# Nanobody mutations at an interface with methylmalonyl-CoA epimerase

The target is a bacterial methylmalonyl-CoA epimerase.

Target sequence: MKIDHINFNVSNLNQSVEFYKKIFGLEEKESGTSNASGNKYKIIGHPEKFYLCLYENTDNVKQNGFNHFGINVDNFQEMIELLRKNKVKIHYGGVVDWPESKSAYIEGPDGEEIEITQFFGGKLN

Starting nanobody sequence: EVQLVESGGGLVQAGGFLRLSCELRGSTSTNYSVAWFRQAPGKEREFVAGMSYGIIVAEFVKGRFTISRDNAKSTVYLQMSSLKPEDTAIYFCARTKYYGDPLFESKMAYWGRGTQVTVSS

The two are predicted to dock like this:
């Protein structure tokens, strides 16, 4: 298993993306505007290693930072069975089907949101 | 003071449709996430659909329910179609304190009073 992605809010999207490109050599893989919020976003990273999902948020900027992280697992069905055996709630009404992958959203002990992914990056190229 | 006011519930025949509205009063910012939950008699409240940095819809209503938001009207909608008797519940809208907070029931900062939806066979 491996880290799939980290989702977090930043106050200046272009500034943050340029920082990560310059320091860590991360490549932009997707950009757009969220249909849900209208906020601009970019996905950057290294294919097959990890992604950063950056959402621009200019309001309440002192509350910016971590939203959730994703863990890609080798056997999604076995992980689901393990969660049920240990009575870990799968939020949002159960396993979520995406066009090319499945996800389960769980809550860590301190309320952190964890996304368990079937396929790395939802098969983002 | 933040207030959430649901409307649009009622009695409907199976296979019918309803549009629920949730007016979010008392805030000048739209920088928060929103969700709909429901509670059927004798059951725990459950997630239906939510909007944050993306849209998530519970699988048991996927393809039948659509969540949307009109920030100019400070209103969130739940469009319900192909309604079934098992959709009978009190529907609650809720919002987080901040954009990006999880849409977990425990993370909702403000709740509406709920609106009843009854689906007869």

All structures and binding outcomes here are predictions from a modeled interface, not measurements.

## Leu103 to Ser

Changing Leu103 to Ser in CDR3 gives a far poorer predicted binder than the starting design, which remains the parent (the best design so far). Leu103 rests against target Tyr92 and hydrogen-bonds to it through the backbone. Serine keeps that backbone but gives up the nonpolar surface suited to an aromatic ring. This loss is a plausible cause, although the candidate cannot be placed reliably on the target.

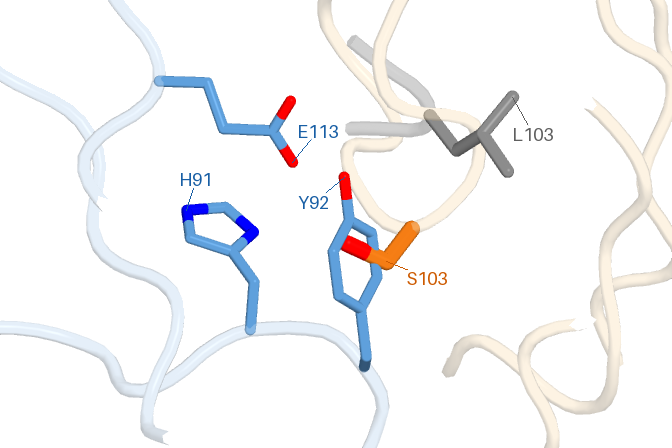
Leu103 to Ser laid onto the parent's pose, with the old side chain in gray, the new one in orange, and target His91, Tyr92 and Glu113 in blue. Only one of the repeated predictions is pictured each time, with dashes for its possible hydrogen bonds; some don't hold up in repeat predictions, and the text doesn't count them.

## Phe104 to Leu

With Phe104 to Leu in CDR3, predicted affinity decreases, and the mutation is dropped. Both side chains lie against target His91, Tyr92, Glu107 and Glu113. The candidate even gains contacts, including a backbone hydrogen bond from Leu104 to Tyr92, so lost contacts do not explain the result. A flat ring may fit this site better than a branched chain.

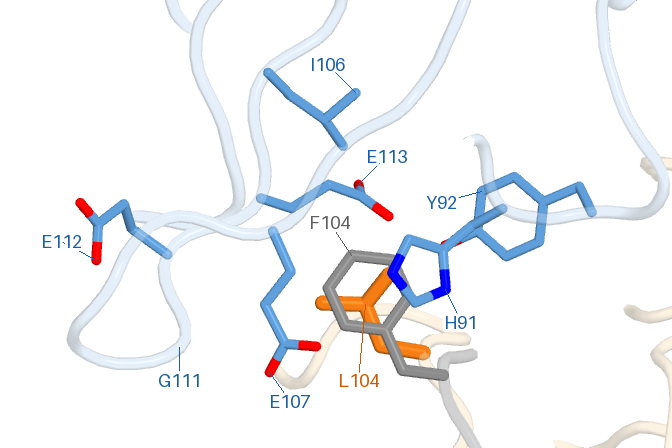
Phe104 to Leu among target His91, Tyr92, Glu107 and Glu113.

## Phe104 to His

Phe104 to His is predicted to be neutral, so the parent keeps phenylalanine. Histidine still sits against target His91, Tyr92 and Glu107, and it hydrogen-bonds to Tyr92, Glu107 and Glu113. Together with the leucine result, this suggests a preference for an aromatic ring. The new bonds may only repay the cost of taking a polar ring out of water.

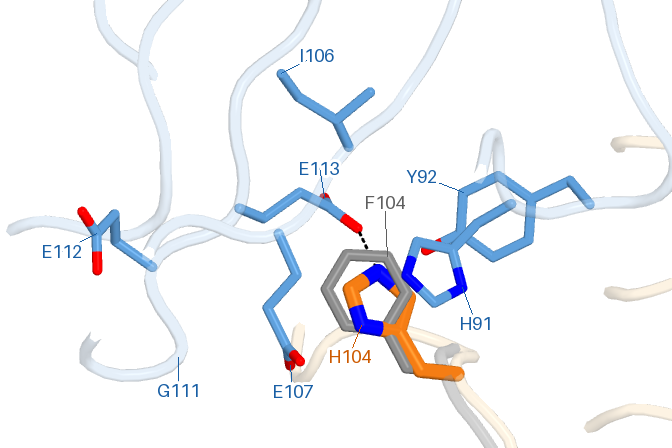
Phe104 to His with target His91, Tyr92, Glu107 and Glu113.

## Ile56 to Met

The candidate carrying Ile56 to Met in CDR2 comes out level in the prediction and is not adopted. Isoleucine meets an aromatic patch formed by target Tyr92, Trp98 and Tyr105. The longer methionine keeps these contacts and also reaches target Val96. Its greater flexibility may offset the added contact.

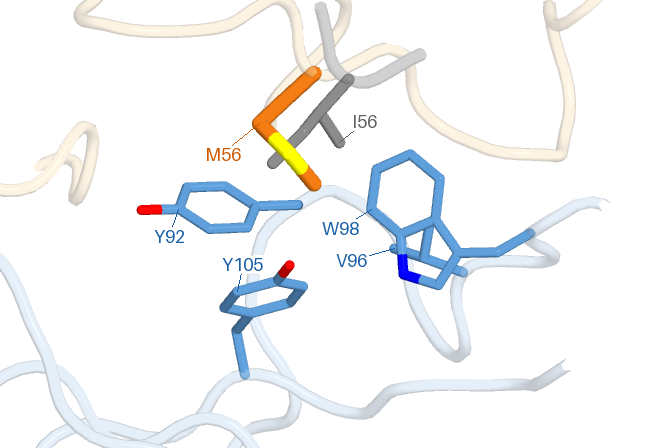
Ile56 to Met beside target Tyr92, Val96, Trp98 and Tyr105.

## Gly100 to Tyr

Gly100 to Tyr in CDR3 leaves predicted affinity about the same, and the parent stands. Glycine only grazes target Asn9 and Asn67, whereas tyrosine lies against target Asn9, Asn57 and Gln63. This pose has room for a large ring, but covering polar amide side chains apparently earns little.

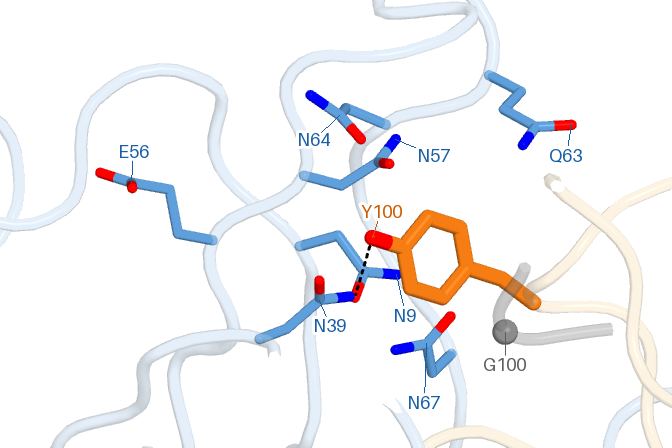
Gly100 to Tyr near target Asn9, Asn57, Gln63 and Asn67.

## Lys107 to Leu

Lys107 to Leu in CDR3 is predicted to be deleterious and is discarded. Either residue touches target Gly111, so the contacts alone give no explanation. Target Glu107 and Asp110 are nearby, and a purely nonpolar side chain may be poorly suited to such acidic surroundings.

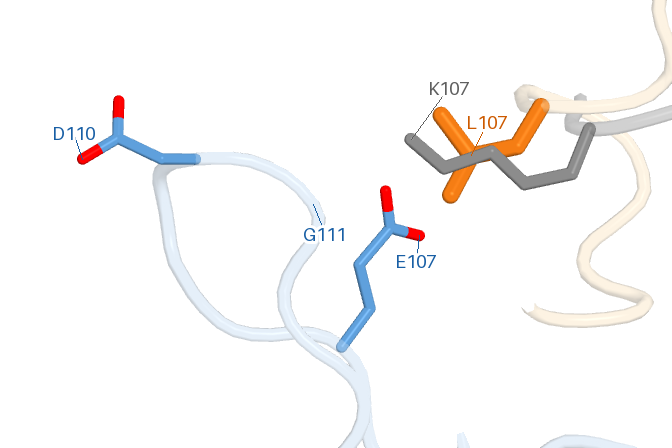
Binder Lys107 to Leu beside target Glu107, Asp110 and Gly111.

## Lys107 to Gln

With Lys107 to Gln, the nanobody is predicted to bind about as well as the parent, which is retained. In place of lysine's simple contact with target Gly111, glutamine hydrogen-bonds to the Gly111 backbone and to target Glu107. Since glutamine is tolerated and leucine is not, polarity seems to matter more here than positive charge.

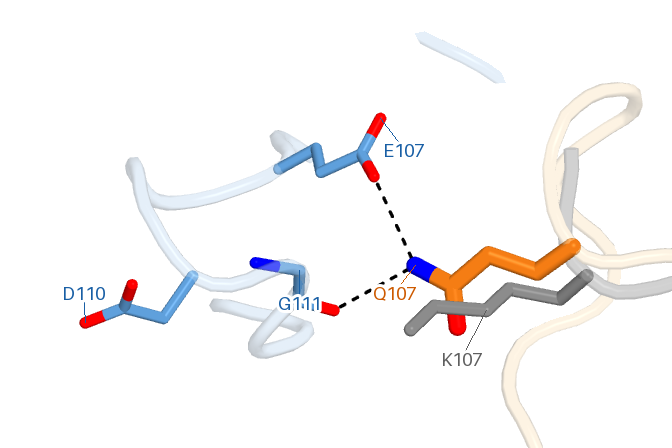
Binder Lys107 to Gln with target Glu107, Asp110 and Gly111.

## Leu103 to Lys

The Leu103 to Lys candidate comes out far behind in the prediction and is set aside. Modeling finds no dependable bound arrangement, so its contacts are unknown. Lysine is long where serine is short, yet neither substitutes for leucine against target Tyr92. The likeliest inference is that this position needs a hydrophobic side chain, and that size alone is insufficient.

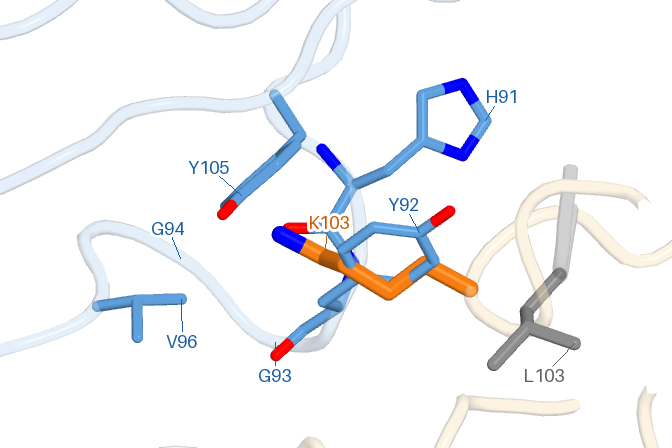
Leu103 to Lys laid onto the parent's pose, near target His91, Tyr92, Val96 and Tyr105.

## Ile56 to Leu

Ile56 to Leu yields an equivalent predicted binder, and isoleucine stays. Like methionine, leucine preserves the contacts with target Tyr92, Trp98 and Tyr105 and adds Val96. The patch appears to accept medium-sized hydrophobic side chains with little regard for their branching.

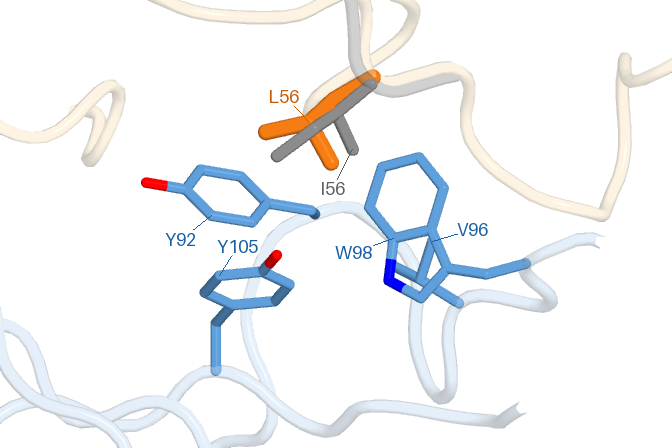
Ile56 to Leu beside target Tyr92, Val96, Trp98 and Tyr105.

## Ser106 to Lys

With Ser106 to Lys in CDR3, predicted affinity increases greatly, and this candidate becomes the parent. Serine scarcely reaches target Glu107, while the longer, positively charged lysine forms a salt bridge with it.

Other contacts shift as well. Binder Tyr53 gains hydrogen bonds to target Asn9 and Asn67, and binder Ile56 reaches target Val96. Binder Glu59 no longer sits close to the like charge of target Asp97, though binder Lys62 loses its hydrogen bond to the Asp97 backbone. The new charge pair is the most direct explanation, but these adjustments may contribute.

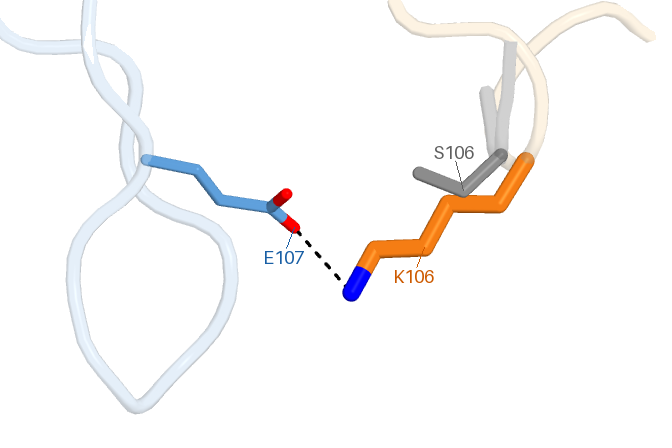
Ser106 to Lys with target Glu107.

## Tyr98 to Ser

Tyr98 to Ser in CDR3 gives a poorer predicted binder than the Lys106 parent and is not kept. Tyrosine lies against target Asn60 and Gln63, whereas serine makes only glancing contact with target Asn57. Binder Tyr53 also loses its hydrogen bonds to target Asn9 and Asn67. The large ring may therefore both supply contact surface and help seat the rest of the interface.

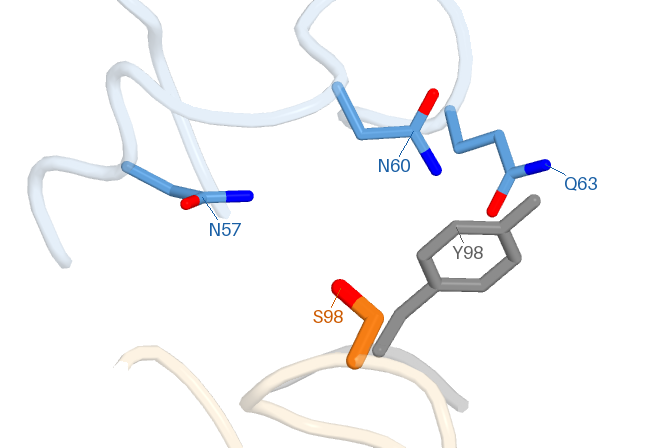
Tyr98 to Ser near target Asn57, Asn60 and Gln63.

## Gly100 to Leu

Gly100 to Leu is predicted to be strongly deleterious, so glycine remains. In the current parent, the Gly100 backbone hydrogen-bonds to target Asn67. Leucine loses this bond and only brushes Asn67, while neighboring binder Tyr99 loses its backbone hydrogen bond to target Asn9 and its contact with target Tyr55. The salt bridge from binder Lys62 to target Asp97 also disappears.

Leucine probably displaces this stretch of the loop. Bulk alone is an incomplete explanation, because tyrosine is tolerated in the earlier parent, where the Gly100 bond is absent.

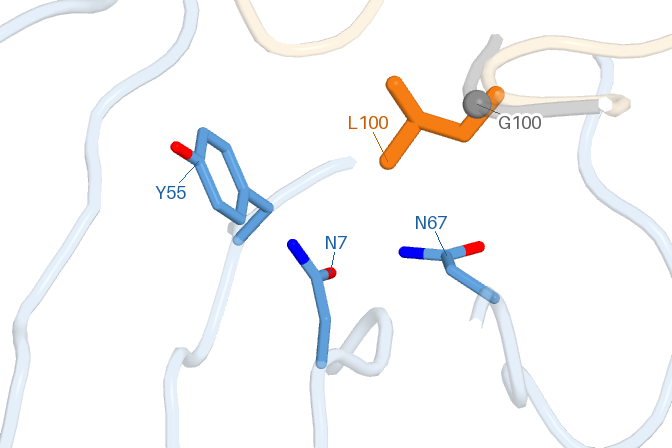
Gly100 to Leu with target Asn7, Tyr55 and Asn67.

## Pro102 to Ala

The candidate with Pro102 to Ala in CDR3 is predicted to bind worse and is dropped. Alanine touches target Glu113 just as proline does, but the backbone hydrogen bond from binder Gly100 to target Asn67 is lost, and binder Glu59 again approaches the like-charged target Asp97. Proline restricts the backbone, so its value may lie in holding the loop's shape.

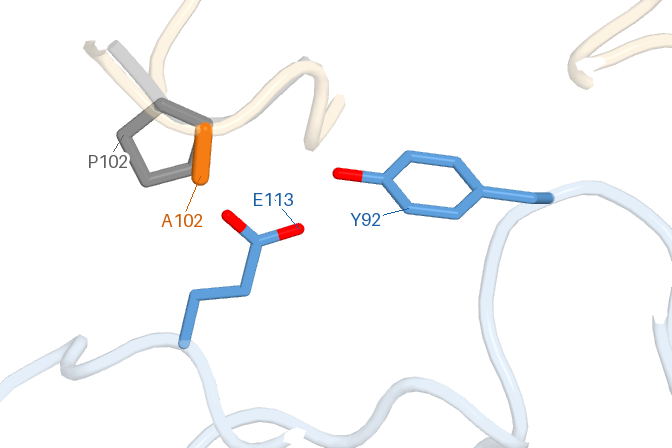
Pro102 to Ala beside target Tyr92 and Glu113.

## Tyr53 to His

Tyr53 to His in CDR2 makes little difference to predicted affinity, and the parent is unchanged. Tyrosine contacts target Asn7, Tyr55, Asn67 and His68, with hydrogen bonds to Asn9, Asn67 and, through its backbone, Ser34. Histidine keeps the Asn9 and Ser34 bonds and still touches Tyr55 and Asn67, but it bonds to Asn7 instead of Asn67 and loses His68. Either polar ring seems to suit this asparagine-rich site.

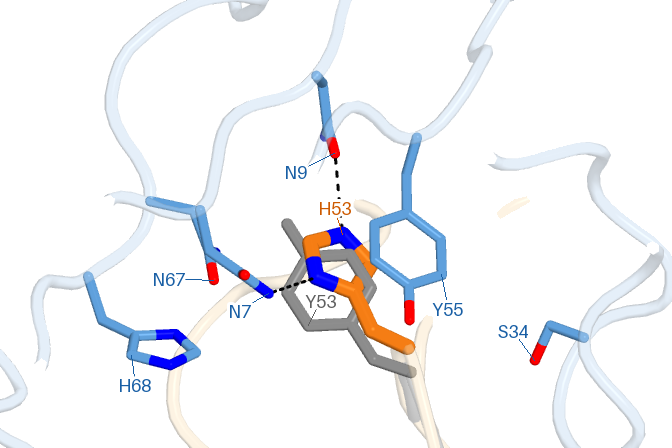
Tyr53 to His among target Asn7, Asn9, Ser34, Tyr55, Asn67 and His68.

## Gly100 to Glu

With Gly100 to Glu, predicted affinity decreases sharply, and the mutation is rejected. The candidate has no trustworthy modeled pose, so the fate of the backbone bond to target Asn67 is unknown. Glutamate may disturb the loop as leucine appears to, and its negative charge may be unwelcome on a face that already carries acidic residues.

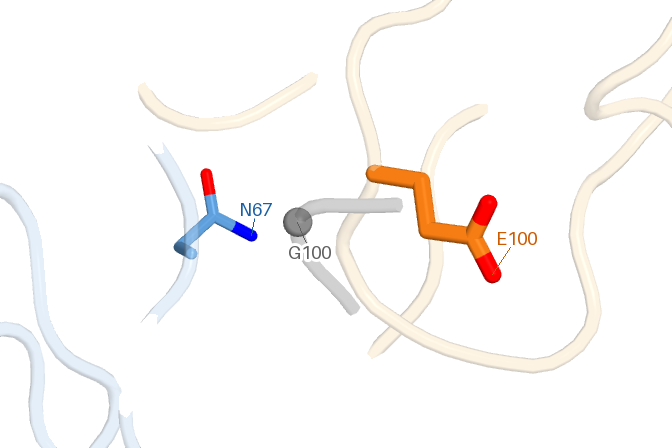
Gly100 to Glu laid onto the parent's pose, beside target Asn67.

## Ser52 to Arg

The candidate with Ser52 to Arg in CDR2 comes out ahead in the prediction and becomes the parent. Serine has only marginal contact with target Ser34, Ala36 and Ser37. Arginine reaches different partners, forming a hydrogen bond to target Asn67 and a salt bridge with target Glu113. These interactions, well suited to its long side chain and positively charged tip, apparently outweigh the loss of contact between binder Ile56 and target Trp98.

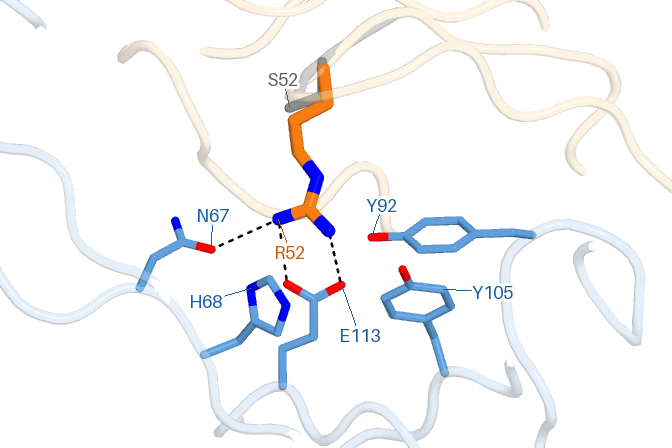
Ser52 to Arg with target Asn67, His68, Tyr92, Tyr105 and Glu113.

## The resulting design: Ser106 to Lys with Ser52 to Arg

The best design overall carries Ser106 to Lys and Ser52 to Arg. It is predicted to bind far better than the starting nanobody, and its interface is modeled with confidence.

Final nanobody sequence: EVQLVESGGGLVQAGGFLRLSCELRGSTSTNYSVAWFRQAPGKEREFVAGMRYGIIVAEFVKGRFTISRDNAKSTVYLQMSSLKPEDTAIYFCARTKYYGDPLFEKKMAYWGRGTQVTVSS

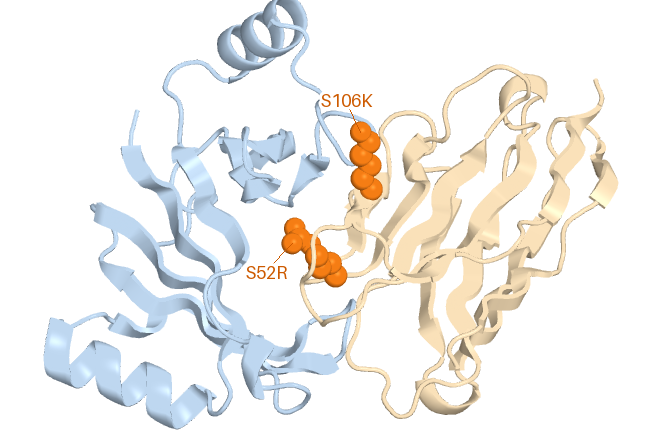
The whole final complex, with the target in pale blue, the binder in pale orange, and the mutated side chains Arg52 and Lys106 as orange spheres.

## What the target wants from a binder

The predictions favor long, positively charged side chains that reach the target's glutamates from positions where serine makes little contact. Lys106 pairs with target Glu107 when introduced, and Arg52 pairs with target Glu113. Lys106 is not among the main contacts in the final model, however, so the persistence of its salt bridge is uncertain.

Around target Tyr92, the predictions favor hydrophobic leucine at binder position 103 and an aromatic ring, Phe or His, at 104. Binder position 56 accepts Ile, Leu or Met about equally. Beside target Gly111, binder position 107 does best with a polar side chain, Lys or Gln.

On the asparagine-rich surface around target Asn9 and Asn67, the favored binder has a hydrogen-bonding ring, Tyr or His, at position 53. It also keeps Tyr98, Gly100 and Pro102, which appear to hold CDR3 where its backbone can bond to the target. Binder Tyr99 makes extensive contact here, although no candidate tests it.

The changes most strongly disfavored in the predictions are Ser or Lys at binder position 103 and Leu or Glu at 100. Smaller predicted losses follow from Leu at 104 or 107, Ser at 98 and Ala at 102. Extra contacts alone do not ensure a better predicted binder: both gains come from mutations that add a complementary charge.